# Shaping a nanobody against a DUF4348 protein

A proline ends the chain of our target, a DUF4348 domain-containing protein from Flavobacteriaceae. This proline lies at the binding site, beside a loop and several strands bearing both hydrophobic and polar side chains. The binder is a nanobody.

Target sequence (possibly one domain of the protein): MSKIFIKNITFLGLLIAFISCNNKPNHFEKNVHWEKFKINLDKNNIDYLIKNSFDSIKCVDCVPNETESLSSSIYIFKNYKNKFYNKDLLDKKEYSVYQDDLMIRINYGFEENYGNESHNIIYMFDKTEGNFLLTGMITIP

Starting nanobody: DVQLQESGGGLVQAGGSLRLSCAASGSVSSMLAMGWWRQAPGKEREFVARIIRFDGINLADSVKGRFTISIDSAENTLALQMNRLKPEDTAVYYCFAVDDRRYWGQGTQVTVSS

Folding the sequences together gives this model.
Amino acid sequence: MSKIFIKNITFLGLLIAFISCNNKPNHFEKNVHWEKFKINLDKNNIDYLIKNSFDSIKCVDCVPNETESLSSSIYIFKNYKNKFYNKDLLDKKEYSVYQDDLMIRINYGFEENYGNESHNIIYMFDKTEGNFLLTGMITIP
Amino acid sequence: DVQLQESGGGLVQAGGSLRLSCAASGSVSSMLAMGWWRQAPGKEREFVARIIRFDGINLADSVKGRFTISIDSAENTLALQMNRLKPEDTAVYYCFAVDDRRYWGQGTQVTVSS
């Protein structure tokens, strides 16, 4: 009786661990949600981008001469897409991922200050009504 | 708005240790990132250490092996343990925190005498 219970728990535990590993940050594994979002950035698919974003998003240093980082997602994607995601800087750069049931965080880290006392660019998605929607991009000193 | 206040600076002889603390008016465990920068007289600010909640700890090469950064959720503080201090570590040390905004402290002076 106890051997059967231990064996069943062990197999279930291994399955849960593999599922948990897929949901944890993995520097060598691409995040499916982020990669799909980037494909639609490349295609300039505004409808997809807006549908998968909050109406207002954070976009640090995106709009010139703005003191507030919060802007309309439509406005950002139509006018400042390259400030939101700089392809030349980021397309070949590795990122780390954190994802759980509530959020996705995409982190691009730099050894040197790439501007405005910043060493990290973080893209953020939060779960709302069953979907992960972009809340914005911020930078870390 | 989150307020940050550094403490623990002072004068210490080379080879000595200091522990800096940064108290926050908001919850430190809810911050996306926290860390330290420093500025020596006549120099630009430079990065010292940071914690990104879901990614980890980064230290400047000049302080690796000597400095340790940590968050104490019970005390609601960020700490910087500084060991084997050198005169080159003399600077004003600034705490920062990030949630959806950047917050900076006013700084605390660290002076390392020969």

Numbering runs sequentially along each chain and follows no antibody scheme. All structures and outcomes here are computed, so real binding may differ. Each variant is built on, and compared with, the best design so far, called the incumbent. Mutations are always in the binder.

## Ile52Glu

How would a binder carrying Ile52Glu fare against the incumbent?

Result: Likely far worse. In CDR2, Ile52 rests against the target's Asn120. With glutamate, no reliable complex is predicted. One plausible reading is that a charge is costly so close to the target's hydrophobic Ile122 and Ile140.

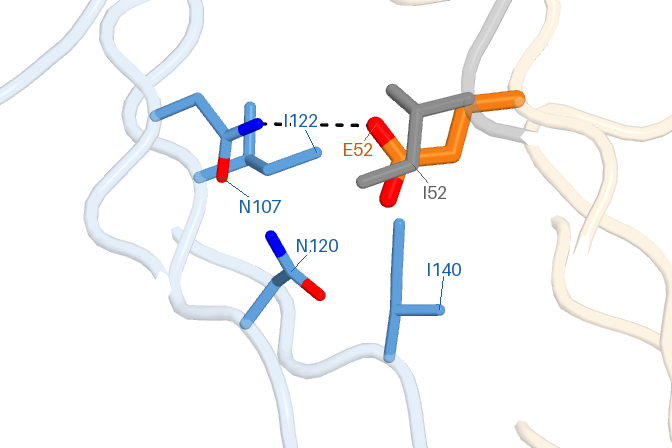
Ile52Glu near target Asn107, Asn120, Ile122 and Ile140, with the old side chain gray, the new one orange and target residues blue. Only one of the repeated predictions is pictured each time, with dashes for its possible hydrogen bonds; some don't hold up in repeat predictions, and the text doesn't count them.

## Arg102Tyr

Is predicted binding up, down or flat after Arg102Tyr?

Result: Flat. Arg102 in CDR3 hydrogen-bonds to the target's Ser118 and Thr139 and the backbone of Asn116 and Glu117, and leans on Pro141. Tyrosine gives up the loop bonds but lies against Ile138, Thr139 and Pro141, bonding to Thr139's side chain and backbone. The binder shifts, and the gains and losses seem to cancel. The starting design stays.

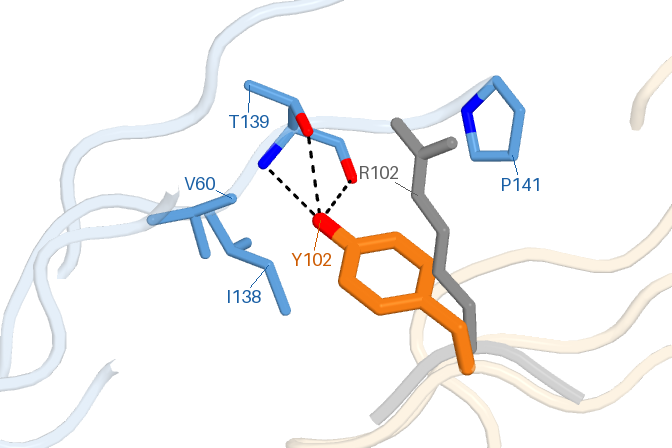
Arg102Tyr with target Ile138, Thr139 and Pro141, the old binder laid onto the new pose.

## Ile52Tyr

Ile52Tyr would impair recognition of the target: true?

Result: True, recognition is predicted to suffer. Tyrosine trades the target's Asn120 for Asn107, Ile122 and Ile140. The binder moves, bringing its Arg50 against Ile140 and pulling its Val98 away. The ring may be too bulky to fit without disturbing its neighbours.

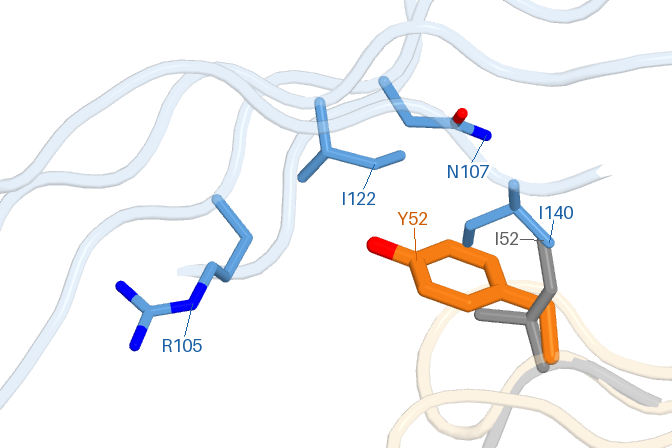
Ile52Tyr with target Asn107, Ile122 and Ile140, the old binder laid onto the new pose.

## Phe54Val

With Phe54Val, how would the binder compare with the incumbent?

Result: Likely worse. Valine at this CDR2 position still meets the target's Tyr98 and Arg105, but the pose changes. The binder's Leu32 leaves Ile140, its Trp37 leaves His119, and its Arg102 loses the bond to Asn116. A broad ring probably braces against tyrosine and arginine better than a short, branched side chain.

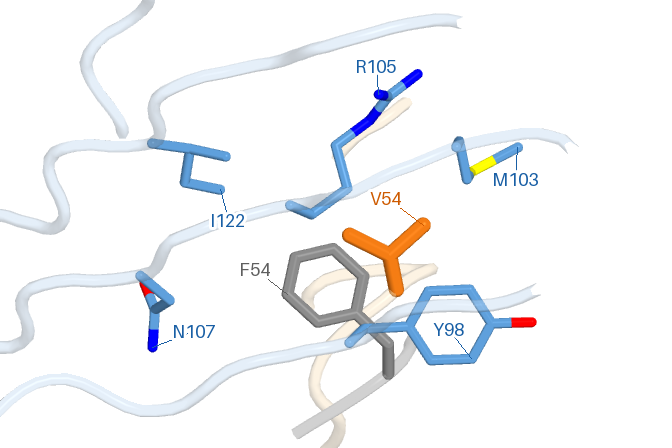
Phe54Val beside target Tyr98, Met103 and Arg105.

## Asp99Arg

Does Asp99Arg send predicted binding up, down or neither?

Result: Up. Either residue at this CDR3 position only grazes the target's Ile138. Nearby, the binder's Val98 gains contact with Ile138, while its Asp100 stops packing against Lys58. These small changes do not clearly explain the gain, which may be indirect. Asp99Arg becomes the incumbent.

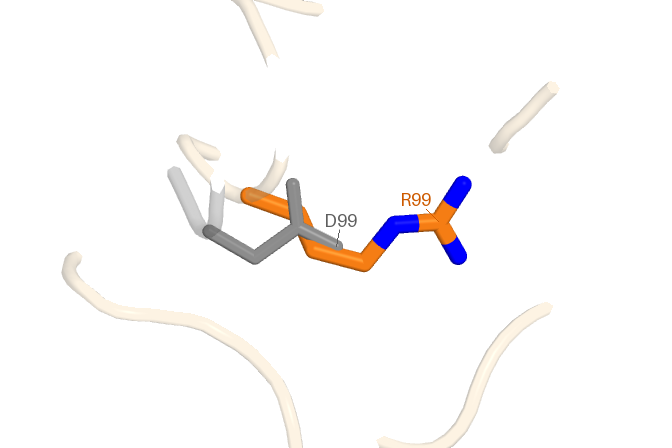
Asp99Arg, with no target residue close enough to be drawn.

## Arg50Gly

True or false: Arg50Gly would weaken recognition?

Result: True, and the predicted loss is large. Arg50 in CDR2 lies against the target's His119 and hydrogen-bonds to Asn120 and the backbone of Pro141. Glycine makes no lasting contact. Arginine's reach and hydrogen-bond donors appear to tie the target's strand and chain end to the binder.

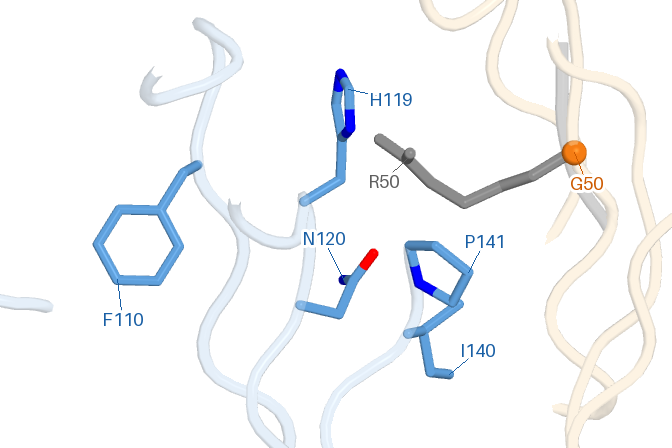
Arg50Gly near target His119, Asn120 and Pro141.

## Asp55Phe

Were the binder to carry Asp55Phe, where would it stand against the incumbent?

Result: Likely better. Asp55 in CDR2 offers a hydrogen bond to the target's Asn107. Phenylalanine instead spreads across Ser96, Val97, Tyr98, Arg105, Asn107 and Ile122. Covering this strand surface seems worth more than the polar bond. The incumbent is now Asp99Arg + Asp55Phe.

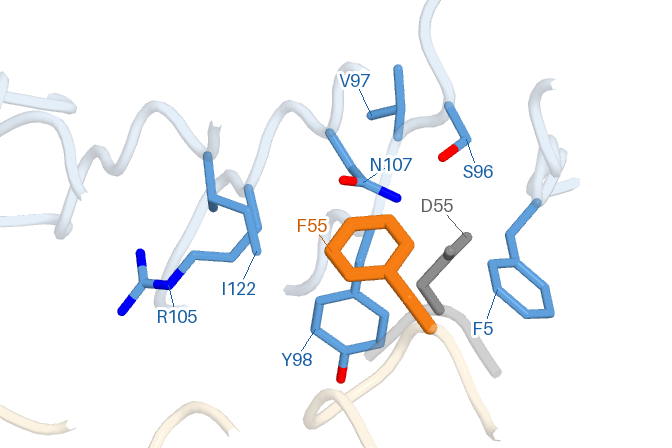
Asp55Phe with target Ser96, Val97, Tyr98, Arg105, Asn107 and Ile122.

## Ala33Phe

After Ala33Phe, is predicted binding up, down or flat?

Result: Sharply down. Ala33 in CDR1 sits against the target's Ile140. With phenylalanine, the prediction finds no convincing arrangement of the two proteins. A space that suits a methyl group may simply have no room for a ring.

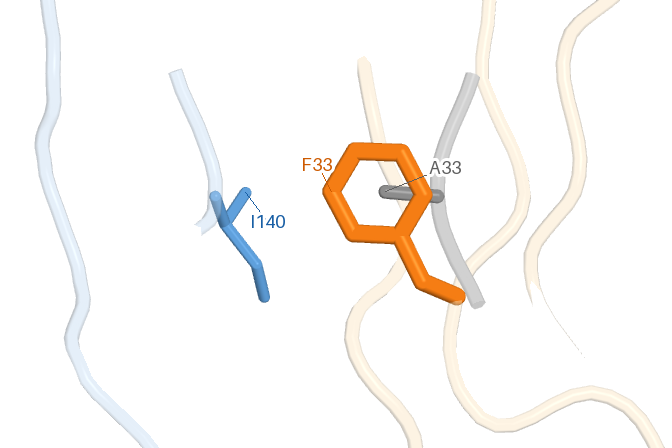
Ala33Phe beside target Ile140.

## Ala33Ile

Ala33Ile would impair recognition: is that so?

Result: Yes, recognition is expected to fall steeply. Alanine's contact with the target's Ile140 again gives way to an uncertain pose. Isoleucine and phenylalanine are both hydrophobic and both larger than alanine, which points to size as the likely problem.

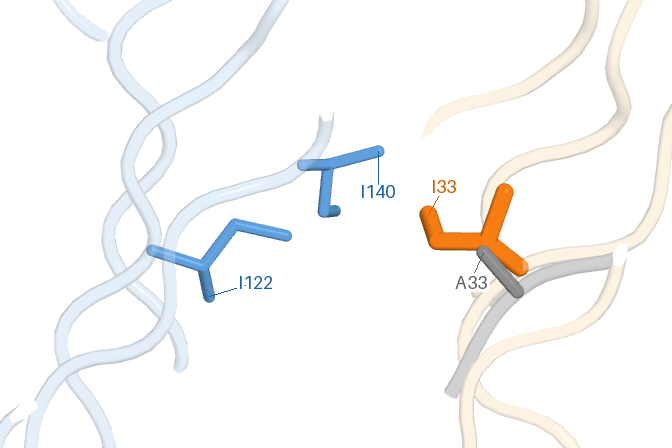
Ala33Ile near target Ile122 and Ile140.

## Arg101Thr

How would Arg101Thr fare relative to the incumbent?

Result: Likely on par. Arg101 in CDR3 only brushes the target's Thr67 and Ile138, and threonine brushes just Ile138. Neither length nor charge seems to matter much at this fringe position. The mutation is not kept.

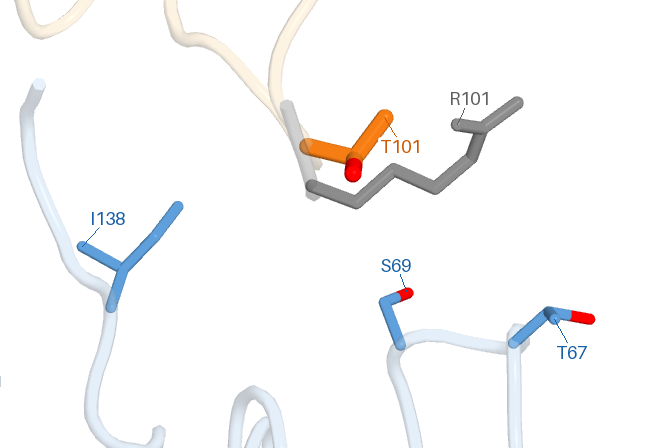
Arg101Thr near target Thr67, Ser69 and Ile138.

## Phe55Gly

Up, down or flat: what is predicted for Phe55Gly?

Result: Far down. The ring's coverage of the target, from Ser96 and Tyr98 across to Ile122, shrinks to a faint touch on Asn107. This supports the idea that the ring itself supplies the benefit, although glycine may also loosen CDR2.

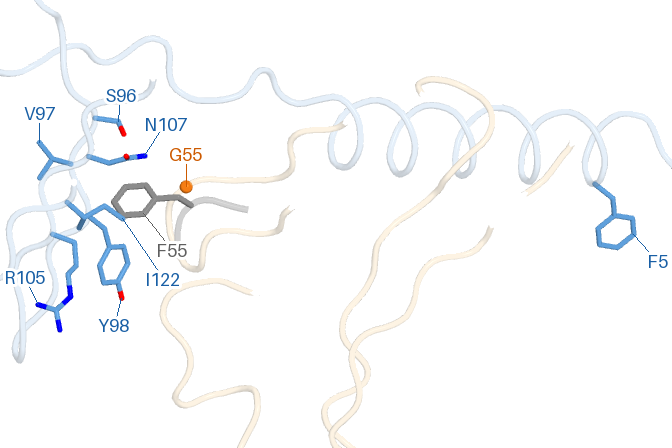
Phe55Gly with target Ser96, Tyr98, Arg105, Asn107 and Ile122.

## Phe55Leu

Is it true that Phe55Leu would harm recognition?

Result: True, predicted recognition is much poorer. Leucine keeps the target's Tyr98, Asn107 and Ile122 but misses Ser96, Val97 and Arg105. The binder shifts, parting its Leu32 from Ile122 and its Trp37 from Glu117. Hydrophobicity alone appears insufficient, and this patch seems to prefer a wide, flat ring.

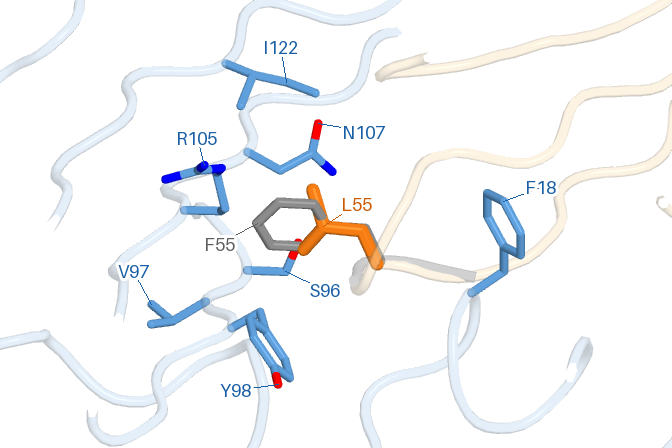
Phe55Leu with target Ser96, Tyr98, Arg105, Asn107 and Ile122, the old binder laid onto the new pose.

## Leu32Phe

Given Leu32Phe, how would the binder measure up to the incumbent?

Result: Likely about level. Leu32 in CDR1 nestles against the target's Ile122, Ile138 and Ile140. Phenylalanine keeps Ile138 and reaches Met124 in place of the others, while the pose shifts and the binder's Val98 loses Ile138. One set of hydrophobic contacts apparently substitutes for another. Leucine stays.

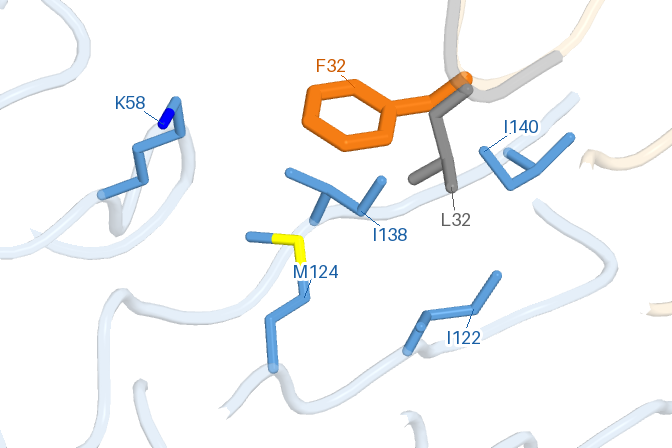
Leu32Phe among target Ile122, Met124, Ile138 and Ile140.

## Phe96Ala

Which way does predicted binding go after Phe96Ala?

Result: Down, by a wide margin. Phe96 in CDR3 presses on the target's Pro141, whereas alanine has no stable contact. The binder's Val98 picks up the proline, but its Trp37 and Arg45 both lose Glu117, a salt bridge included, and its Arg102 loses Asn116. Aromatic rings pair well with proline, and this one probably helps seat the adjacent target loop too.

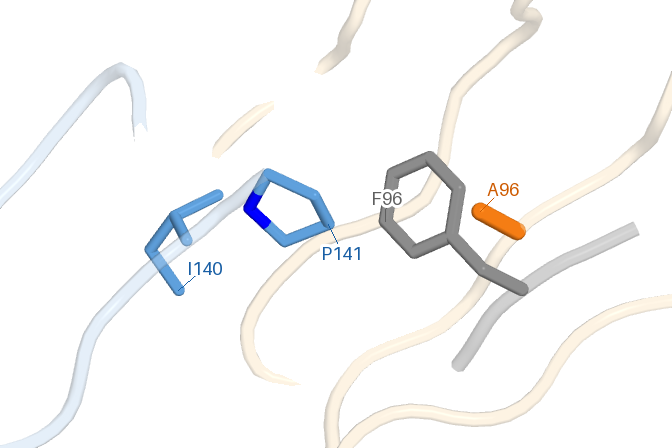
Phe96Ala beside target Ile140 and Pro141.

## Ile52Leu

Ile52Leu would impair recognition: true or false?

Result: False, predicted recognition holds steady. In the incumbent, Ile52 touches the target's Asn120 and Ile140, and leucine retains only Ile140. Elsewhere, the binder's Phe47 gains His119 and its Phe54 gains Arg105. Taken with glutamate and tyrosine, this suggests that the position suits a medium-sized aliphatic side chain. Isoleucine stays.

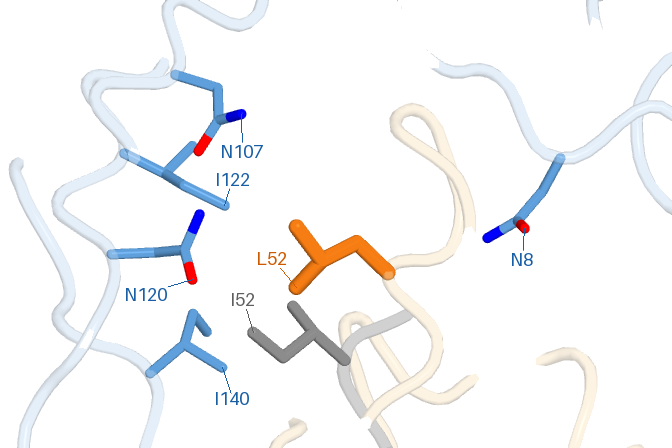
Ile52Leu near target Asn107, Asn120, Ile122 and Ile140.

## The resulting design

The best design overall is Asp99Arg + Asp55Phe. It is predicted to bind far better than the starting nanobody, with a confidently modelled interface.

Final sequence: DVQLQESGGGLVQAGGSLRLSCAASGSVSSMLAMGWWRQAPGKEREFVARIIRFFGINLADSVKGRFTISIDSAENTLALQMNRLKPEDTAVYYCFAVRDRRYWGQGTQVTVSS

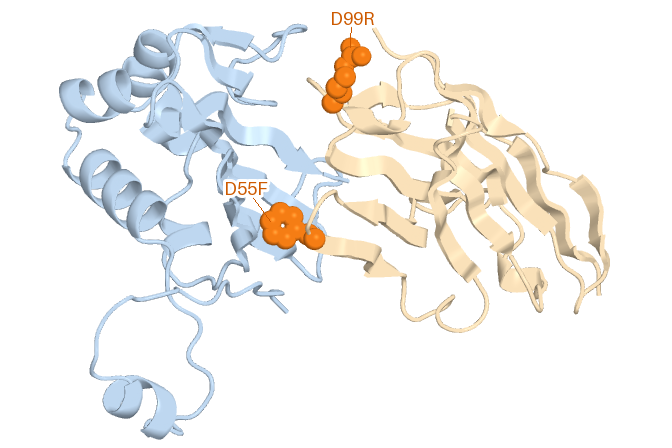
The whole final complex, with the target pale blue, the binder pale orange and the side chains that differ from the start as orange spheres.

## What this target wants

The predictions favor aromatic rings in two regions. The binder's Phe54 and Phe55 cover the strands around the target's Tyr98, and its Phe96 cradles the terminal Pro141. The binder's framework residues Trp37 and Trp104 also touch that proline, and its Arg45 forms a salt bridge with Glu117, though none of these is tested by mutation.

Around the target's Ile140, the predictions favor a close fit, with a small alanine at binder position 33 and isoleucine or leucine at 52. They also favor keeping the binder's Arg50, which reaches His119 and the backbone of Pro141. Arginine is preferred to aspartate at binder position 99, for unclear reasons. There is more latitude at 32 (leucine or phenylalanine), 101 (arginine or threonine) and 102 (arginine or tyrosine).

In the binder, the predictions argue against bulk at 33, an acidic or large aromatic side chain at 52, removing the arginine at 50, and replacing the rings at 54, 55 or 96 with smaller side chains.